Student: A loop tryptophan stands out in this site on a Streptomyces protein of peptidase inhibitor family I36. How does a nanobody fit around it?

The target sequence is: MKGVRAKAAIASGAVLLAGLGMAATASPAQAAKSDCSSGALCAWLSSSYAGTPGQVWGNNTDLRQYNKFNDAGSVYNNGNSCDVRLYTLKNYEGRTYLLKRGYSISALKTHFADGRFKYGIASNKWVC

The starting nanobody is: QWQLVESGGGLVQAGGSLRLSCTASGRISSNYYVGWYRQTAGNEREWVAYIRGSGTTRYADSVKGRFTISRDNAKNTVYLQMNSLKPEDTAVYYCAAARVYGSGGFIDIDKASWGQGTPVTVSS

Computed backbone of the complex, before any changes:
């Protein structure tokens, strides 16, 4: 668990990128996360962190008011020390997922078999 | 609505220092985020540092301990003091200001005001 930081996952992502698209650049999906500020939970409308993110630092009972979260296609926990629980309903309700510190989901709408985040993220709570 | 102007870039030897300034035409209040970003040709932009109205600052790991962000509210200016510069710090540096919404602190970088950029070159 410790030492399993995103850095190792990023290196693995680079290898996967090379295996998938020999002509593709080494870092299109990984480089897009670099706009996410320290301590933030970031969400992009597109998959693979394309474009610019919306960012939140605190707990939010209603992320649906922010299009980047309400229609999120990818998500990244760039938090300093805590995990973040994502919720399918406002006010920390519904189905959830604990997005560990330093981890991301490049295709949020299709990542879960039950479709829980097909319509974005409705609330978030940091778990420290 | 805000116009941001960066200044202070230039050519400097490795190990040297520069101070970048980001001056806004409108007041930067406590409900705002000001961040520095940088971009090299052919690469995606990366976040460098931010300061929030609360005074909270944060830095990318690649610059932590070398760069310091600060704000002078009377001059409506945010500074980035860059020390111990390395060739890999060579980039065009941009400041961005965005309104912070909600108690959890939401920003959308697409809706930020951006400066024109100030080039920094660090020679080896």
């Amino acid at each position: 668990m410790k030492g399993v930081r995103a850095k190792a996952a990023i290196a693995s992502g680079a290898v996967l990128l090379a295996g998938l698209g020999m002509a593709a650049t080494a870092s299109p999906a990984q480089a897009a996360k670099s706009d996410c500020s320290s301590g933030a939970l970031c969400a992009w409308l597109s998959s693979s962190y394309a474009g610019t993110p919306g960012q939140v630092w605190g707990n939010n009972t209603d992320l649906r008011q922010y299009n980047k979260f309400n229609d999120a296609g990818s998500v990244y926990n760039n938090g300093n020390s805590c995990d973040v629980r994502l919720y399918t309903l406002k006010n920390y309700e519904g189905r959830t997922y604990l997005l560990k510190r330093g981890y991301s989901i490049s295709a949020l709408k299709t990542h879960f078999a039950d479709g829980r985040f097909k319509y974005g993220i409705a609330s978030n709570k940091w778990v420290c | 609505q805000w116009q941001l102007v960066e200044s202070g870039g230039g050519l400097v030897q490795a190990g040297g220092s520069l101070r970048l300034s980001c001056t806004a035409s409108g007041r930067i209040s406590s409900n705002y985020y000001v961040g520095w970003y940088r971009q090299t040709a052919g690469n995606e932009r990366e976040w460098v540092a931010y300061i929030r109205g609360s005074g909270t600052t944060r830095y990318a790991d690649s610059v932590k301990g070398r760069f310091t962000i600060s704000r002078d509210n009377a001059k409506n200016t945010v500074y980035l003091q860059m020390n111990s510069l390395k060739p890999e710090d060579t980039a065009v540096y941009y400041c961005a200001a965005a309104r912070v919404y909600g108690s959890g602190g939401f920003i959308d970088i697409d809706k930020a005001s951006w400066g024109q950029g100030t080039p920094v070159t660090v020679s080896s």

Tutor: Structures and outcomes here are predictions from evaluating computer-built interfaces, not measurements. Numbering runs sequentially along each chain, with no antibody scheme.

That residue is target Trp57, and binder Tyr33 (CDR1), Tyr50 (CDR2) and Ile107 (CDR3) rest against it. The CDR3 backbone hydrogen-bonds along the target from Pro53 to Gly58, while binder Phe106 nestles against target Gly54, Val56, Tyr66 and Phe69. Binder Asp108 and Asp110 form salt bridges with target Lys68, and the framework meets the region around target Ser34.

Student: With that as the template, what does R58N/G105Y/F106Y do?

Tutor: The modelled interaction gets much weaker. In CDR2, Asn58 keeps arginine's contact with target Ser38 and adds a hydrogen bond, and in CDR3 Tyr106 has the same neighbours as phenylalanine. Tyr105 leans on target Trp57 but loses glycine's backbone hydrogen bond to it. That may be costly, though this design cannot separate the edits.

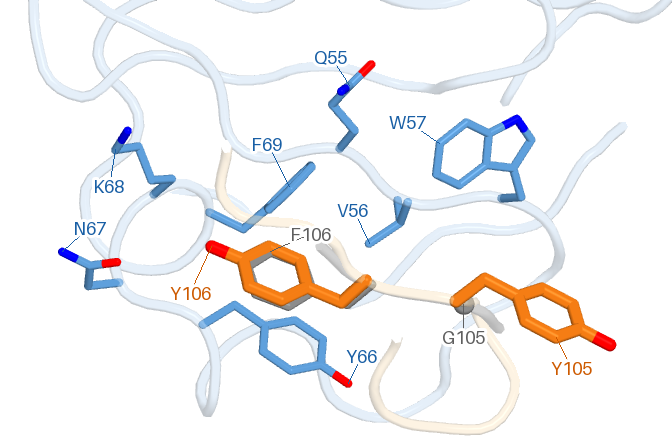
F106Y and G105Y near target Trp57, Tyr66 and Phe69, with old side chains gray, new ones orange and target residues blue. Here and below, any dashes link polar atoms that lie close in one sampled model; a bond that most other predictions lack is treated as absent in the text.

Student: What about R52L, in CDR2?

Tutor: It is strongly disfavored by the calculation. Arg52 only grazes target Trp57, yet with leucine the binder cannot be placed reliably. The contacts don't explain so large an effect.

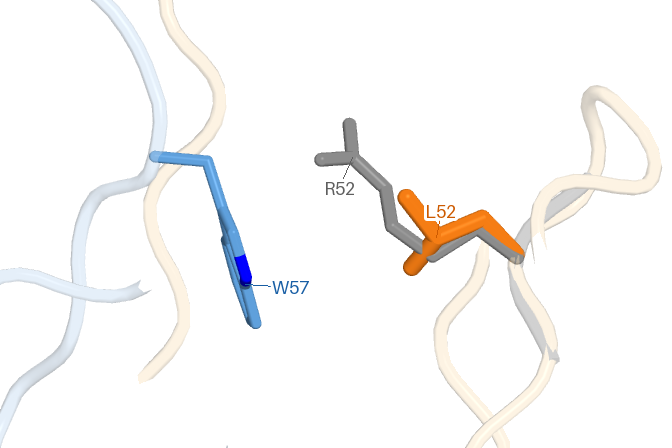
R52L beside target Trp57, overlaid on the template's pose.

Student: And R52Y/G102W/F106D?

Tutor: This is a far poorer predicted binder, with no dependable pose. Arg52 and CDR3's Gly102 hardly reach the target, whereas Phe106 covers a largely nonpolar patch. A charged aspartate probably suits that patch badly, but the other edits may contribute.

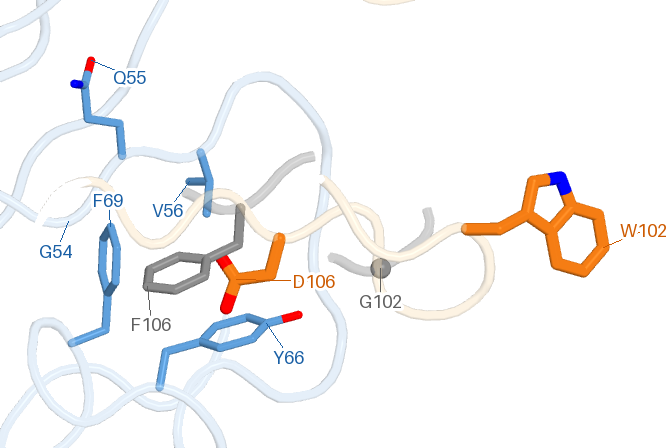
F106D and G102W overlaid on the template's pose, near target Val56, Tyr66 and Phe69.

Student: How does R58L fare?

Tutor: It is expected to reduce affinity sharply. Arg58 lies against target Ser38, and the leucine design has no trustworthy arrangement to compare. A polar side chain may be more at home beside that serine.

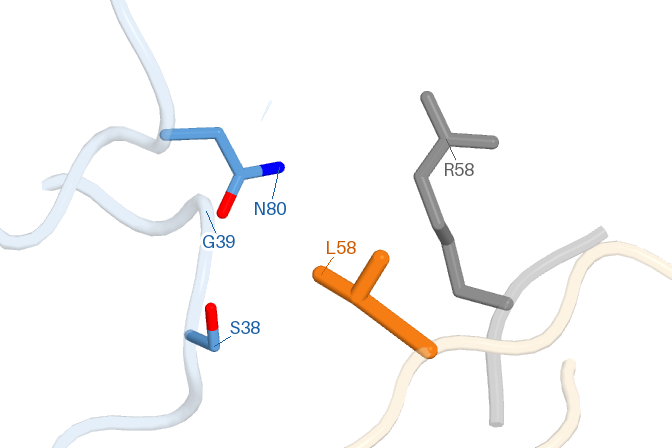
R58L with target Ser38, Gly39 and Asn80.

Student: What happens with F106Q?

Tutor: The calculation disfavors it heavily, and the binder's placement becomes uncertain. Glutamine is polar and flexible, so it presumably cannot replace a flat ring against target Val56, Tyr66 and Phe69.

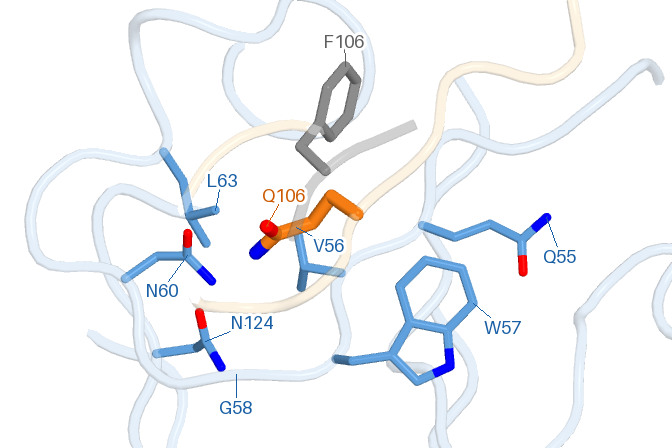
F106Q overlaid on the template's pose, with target Gln55, Val56 and Trp57.

Student: And F106Y alone?

Tutor: The modelled interaction gets stronger, and this becomes the template. Tyrosine keeps the ring against target Gly54, Val56, Tyr66 and Phe69. Its hydroxyl shows no new hydrogen bond, and binder Tyr33 loses one to target Ser37, so the contacts leave the gain unexplained. The result does suggest that the first design's loss comes from R58N, G105Y or both.

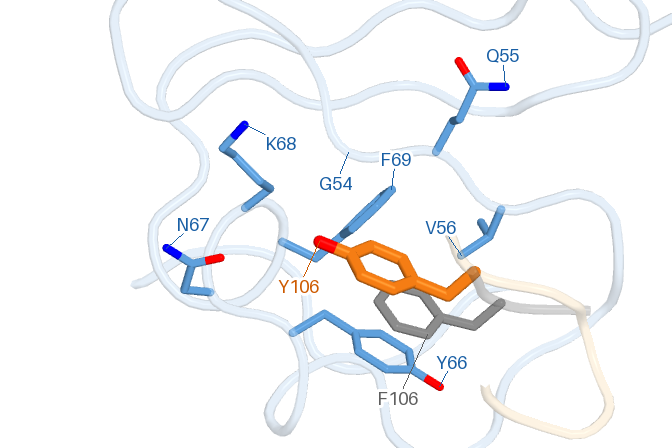
F106Y among target Gly54, Val56, Tyr66 and Phe69.

Student: With Tyr106 in place, what does Y33L/I109V/K111T give?

Tutor: A much poorer predicted binder, without a convincing pose. In the template, Tyr33 touches target Trp57, Ile109 in CDR3 lies on target Thr52 and Pro53, and Lys111 just brushes target Asn67. Smaller side chains at 33 and 109 may give up useful packing, but no single edit can be blamed.

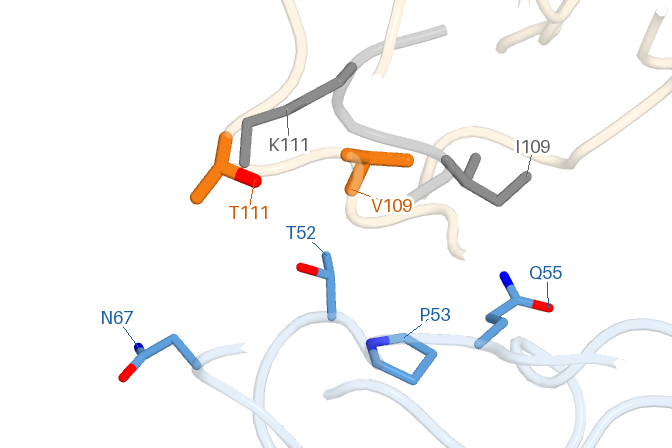
I109V and K111T near target Thr52, Pro53 and Asn67.

Student: How about G104W/I107L/D110S, all in CDR3?

Tutor: Together they are expected to reduce affinity. Trp104 loses glycine's backbone bond to target Gly58 and scarcely meets Trp57. Leu107 keeps the backbone bond to target Gln55 but no longer packs against it. Ser110 still touches target Thr52, without aspartate's hydrogen bond there or its salt bridge to Lys68. The binder shifts, and Ile109 loses its backbone bond to target Pro53. Gains elsewhere, including binder Tyr33's restored hydrogen bond, apparently don't compensate.

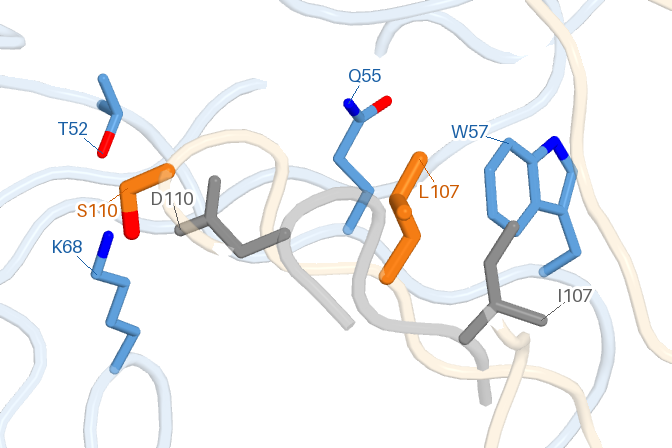
I107L and D110S with target Thr52, Gln55, Trp57 and Lys68.

Student: What comes of Y50A/G104T/K111F?

Tutor: The modelled interaction becomes far weaker. Ala50 gives up tyrosine's packing against target Ser37 and Trp57 and its hydrogen bond to Trp57. Thr104 trades the backbone bond to target Gly58 for a hydrogen bond to Asn60, and Phe111 finds no lasting partner. Binder Gly105 and Ile109 also lose backbone bonds, so the damage seems spread across CDR2 and CDR3.

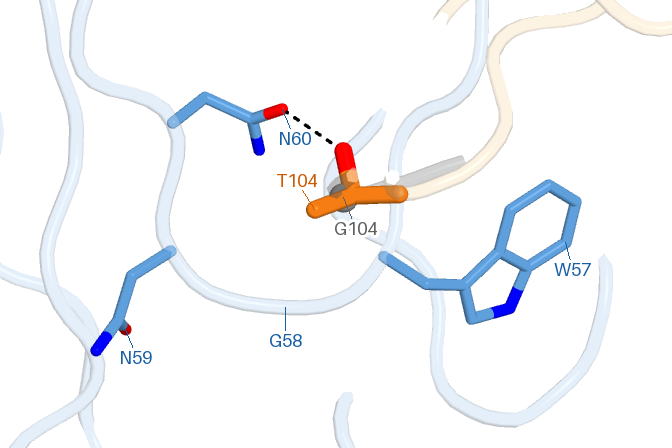
G104T beside target Trp57, Gly58, Asn59 and Asn60.

Student: And Y50M/I107Y/I109L?

Tutor: Predicted binding is about the same, so the template stays. Met50 still touches target Trp57 but loses the hydrogen bond and the Ser37 contact. Tyr107 adds hydrogen bonds to target Ser37 and Gln55, and Leu109 additionally reaches target Asp35. The pose moves, and binder Gly105 loses its backbone bond. Gains and losses plausibly cancel.

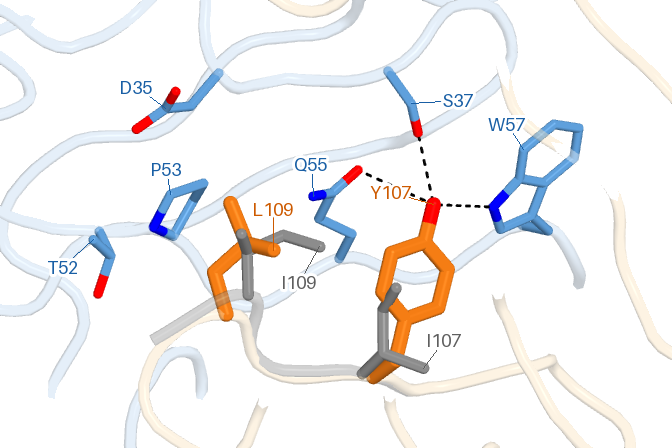
I107Y and I109L with target Asp35, Ser37, Pro53 and Gln55.

Student: Where does Y50V/G104Q/Y106W land?

Tutor: It is strongly disfavored by the calculation, and no reliable complex emerges. Valine removes the ring that meets target Trp57, glutamine replaces a glycine bonded to target Gly58, and tryptophan may be too bulky for Tyr106's patch. Any of these could be responsible.

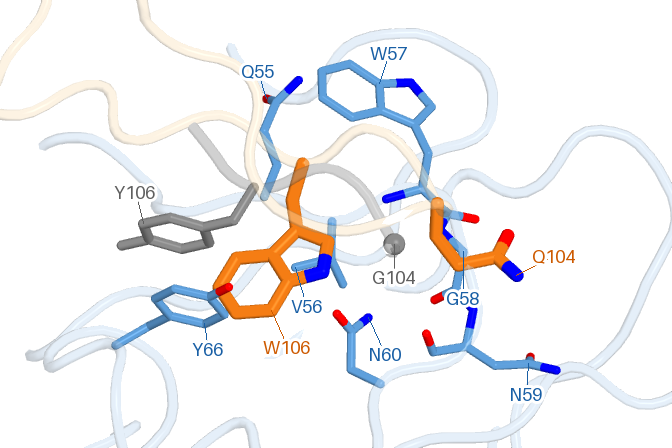
Y106W and G104Q overlaid on the template's pose, near target Val56, Gly58 and Tyr66.

Student: What does I107T do by itself?

Tutor: It makes a poorer predicted binder. Threonine retains the backbone bond to target Gln55 and the contact with Trp57, but stops packing against Gln55, which binder Ile109 now touches. Isoleucine's larger nonpolar side chain probably covers this stretch better.

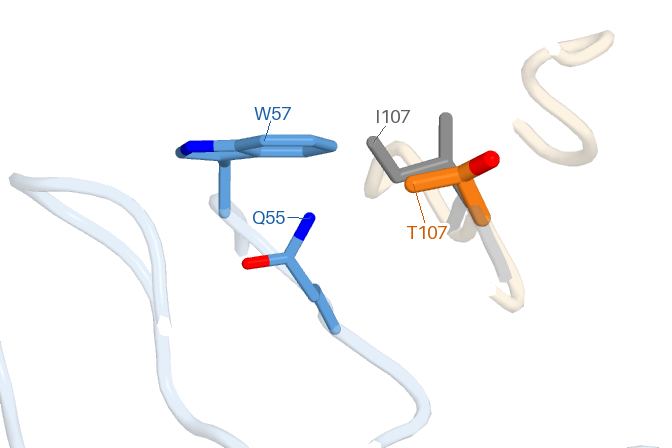
I107T with target Gln55 and Trp57.

Student: What about R52Q/G104Y/D110E?

Tutor: This design is expected to enhance affinity, and all three edits enter the template. Tyr104 exchanges glycine's backbone bond for packing against target Gly58 and Asn59. Glu110 keeps the salt bridge to target Lys68 but drops the hydrogen bond to Thr52. Gln52, like arginine, only skims target Trp57, and binder Tyr33 regains its bond to target Ser37. The new packing may help, though its share isn't isolated.

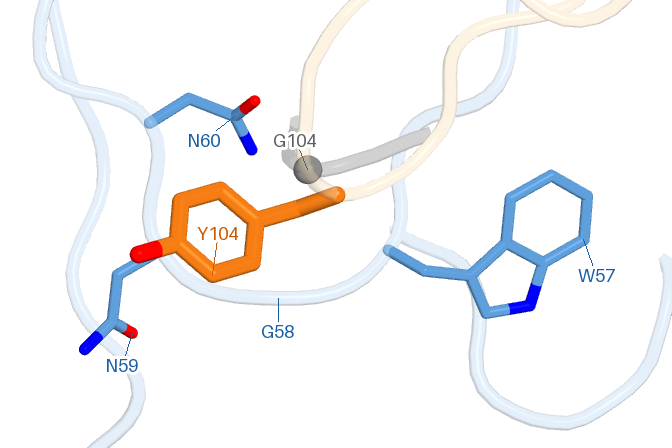
G104Y near target Gly58 and Asn59, with the earlier binder overlaid on the new pose.

Student: And Q52R, which puts arginine back?

Tutor: It is a better predicted binder and becomes the template. Either residue makes only glancing contact with target Trp57, and binder Tyr33 loses its hydrogen bond again, so the contacts offer no explanation. The preceding gain therefore seems to come from G104Y, D110E or both.

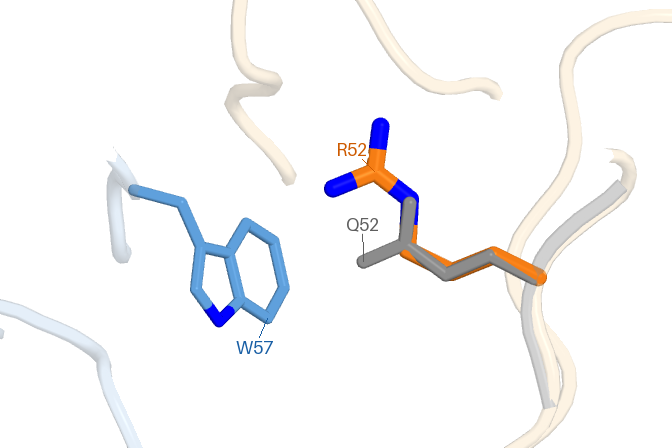
Q52R beside target Trp57, with the earlier binder overlaid on the new pose.

Student: How does Y104K compare?

Tutor: The modelled interaction is essentially unchanged, and the template keeps Tyr104. The binder shifts, with lysine only brushing target residues Trp57 through Asn60. Tyrosine's packing on target Gly58 and Asn59 thus appears dispensable.

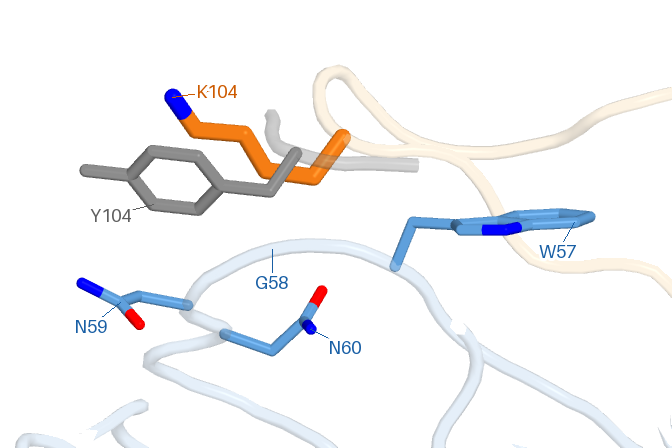
Y104K with target Trp57, Gly58, Asn59 and Asn60.

Student: What about G105Y alone?

Tutor: It is expected to reduce affinity greatly. Gly105 bonds to the backbone of target Trp57, and with tyrosine the pose is unresolved. Having no side chain, glycine may allow a close approach or a backbone shape that tyrosine cannot. That also fits the first design, where Tyr105 loses this bond.

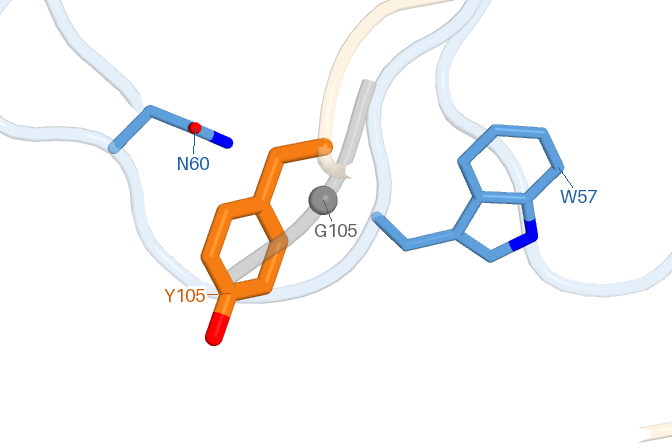
G105Y near target Trp57 and Asn60.

Student: Which design ranks highest overall?

Tutor: The one carrying G104Y/F106Y/D110E relative to the start, a far better predicted binder than that starting design.

Its sequence is: QWQLVESGGGLVQAGGSLRLSCTASGRISSNYYVGWYRQTAGNEREWVAYIRGSGTTRYADSVKGRFTISRDNAKNTVYLQMNSLKPEDTAVYYCAAARVYGSYGYIDIEKASWGQGTPVTVSS

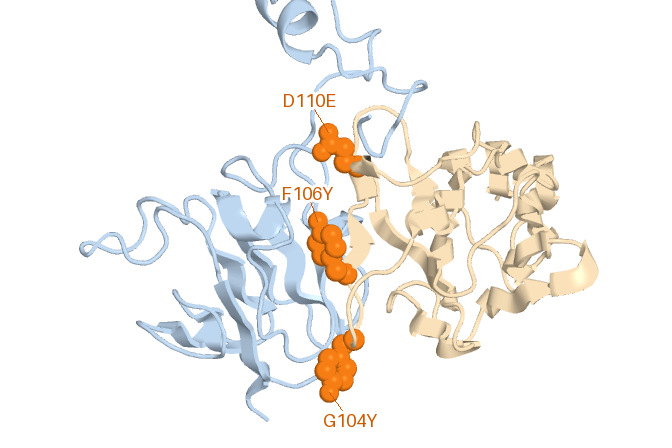
The whole final complex, with the target pale blue, the binder pale orange and the side chains changed by G104Y/F106Y/D110E as orange spheres.

Student: So what does this target want from a binder?

Tutor: The predictions favor a CDR3 whose backbone pairs with target Pro53, Gln55 and Trp57. Along it, they prefer glycine at 105, a ring at 106 with tyrosine ahead of phenylalanine, and sizeable hydrophobic side chains at 107 and probably 109. Acidic residues at 108 and 110 complement target Lys68, while 104 accepts tyrosine or lysine.

Outside CDR3, the top design keeps Tyr33 and Tyr50 against target Trp57, although Met50 is tolerated alongside I107Y/I109L. Arginine is favored at 52 and 58 despite modest contacts. Framework Arg45 and Trp47 meet the target around Ser34 and Asp35, but no edit tests them.

The calculations argue against leucine at 52 or 58, tyrosine at 105, glutamine at 106 and threonine at 107. Aspartate or tryptophan at 106, small residues at 50 and loss of the charge at 110 also look risky, though that evidence comes only from combined edits.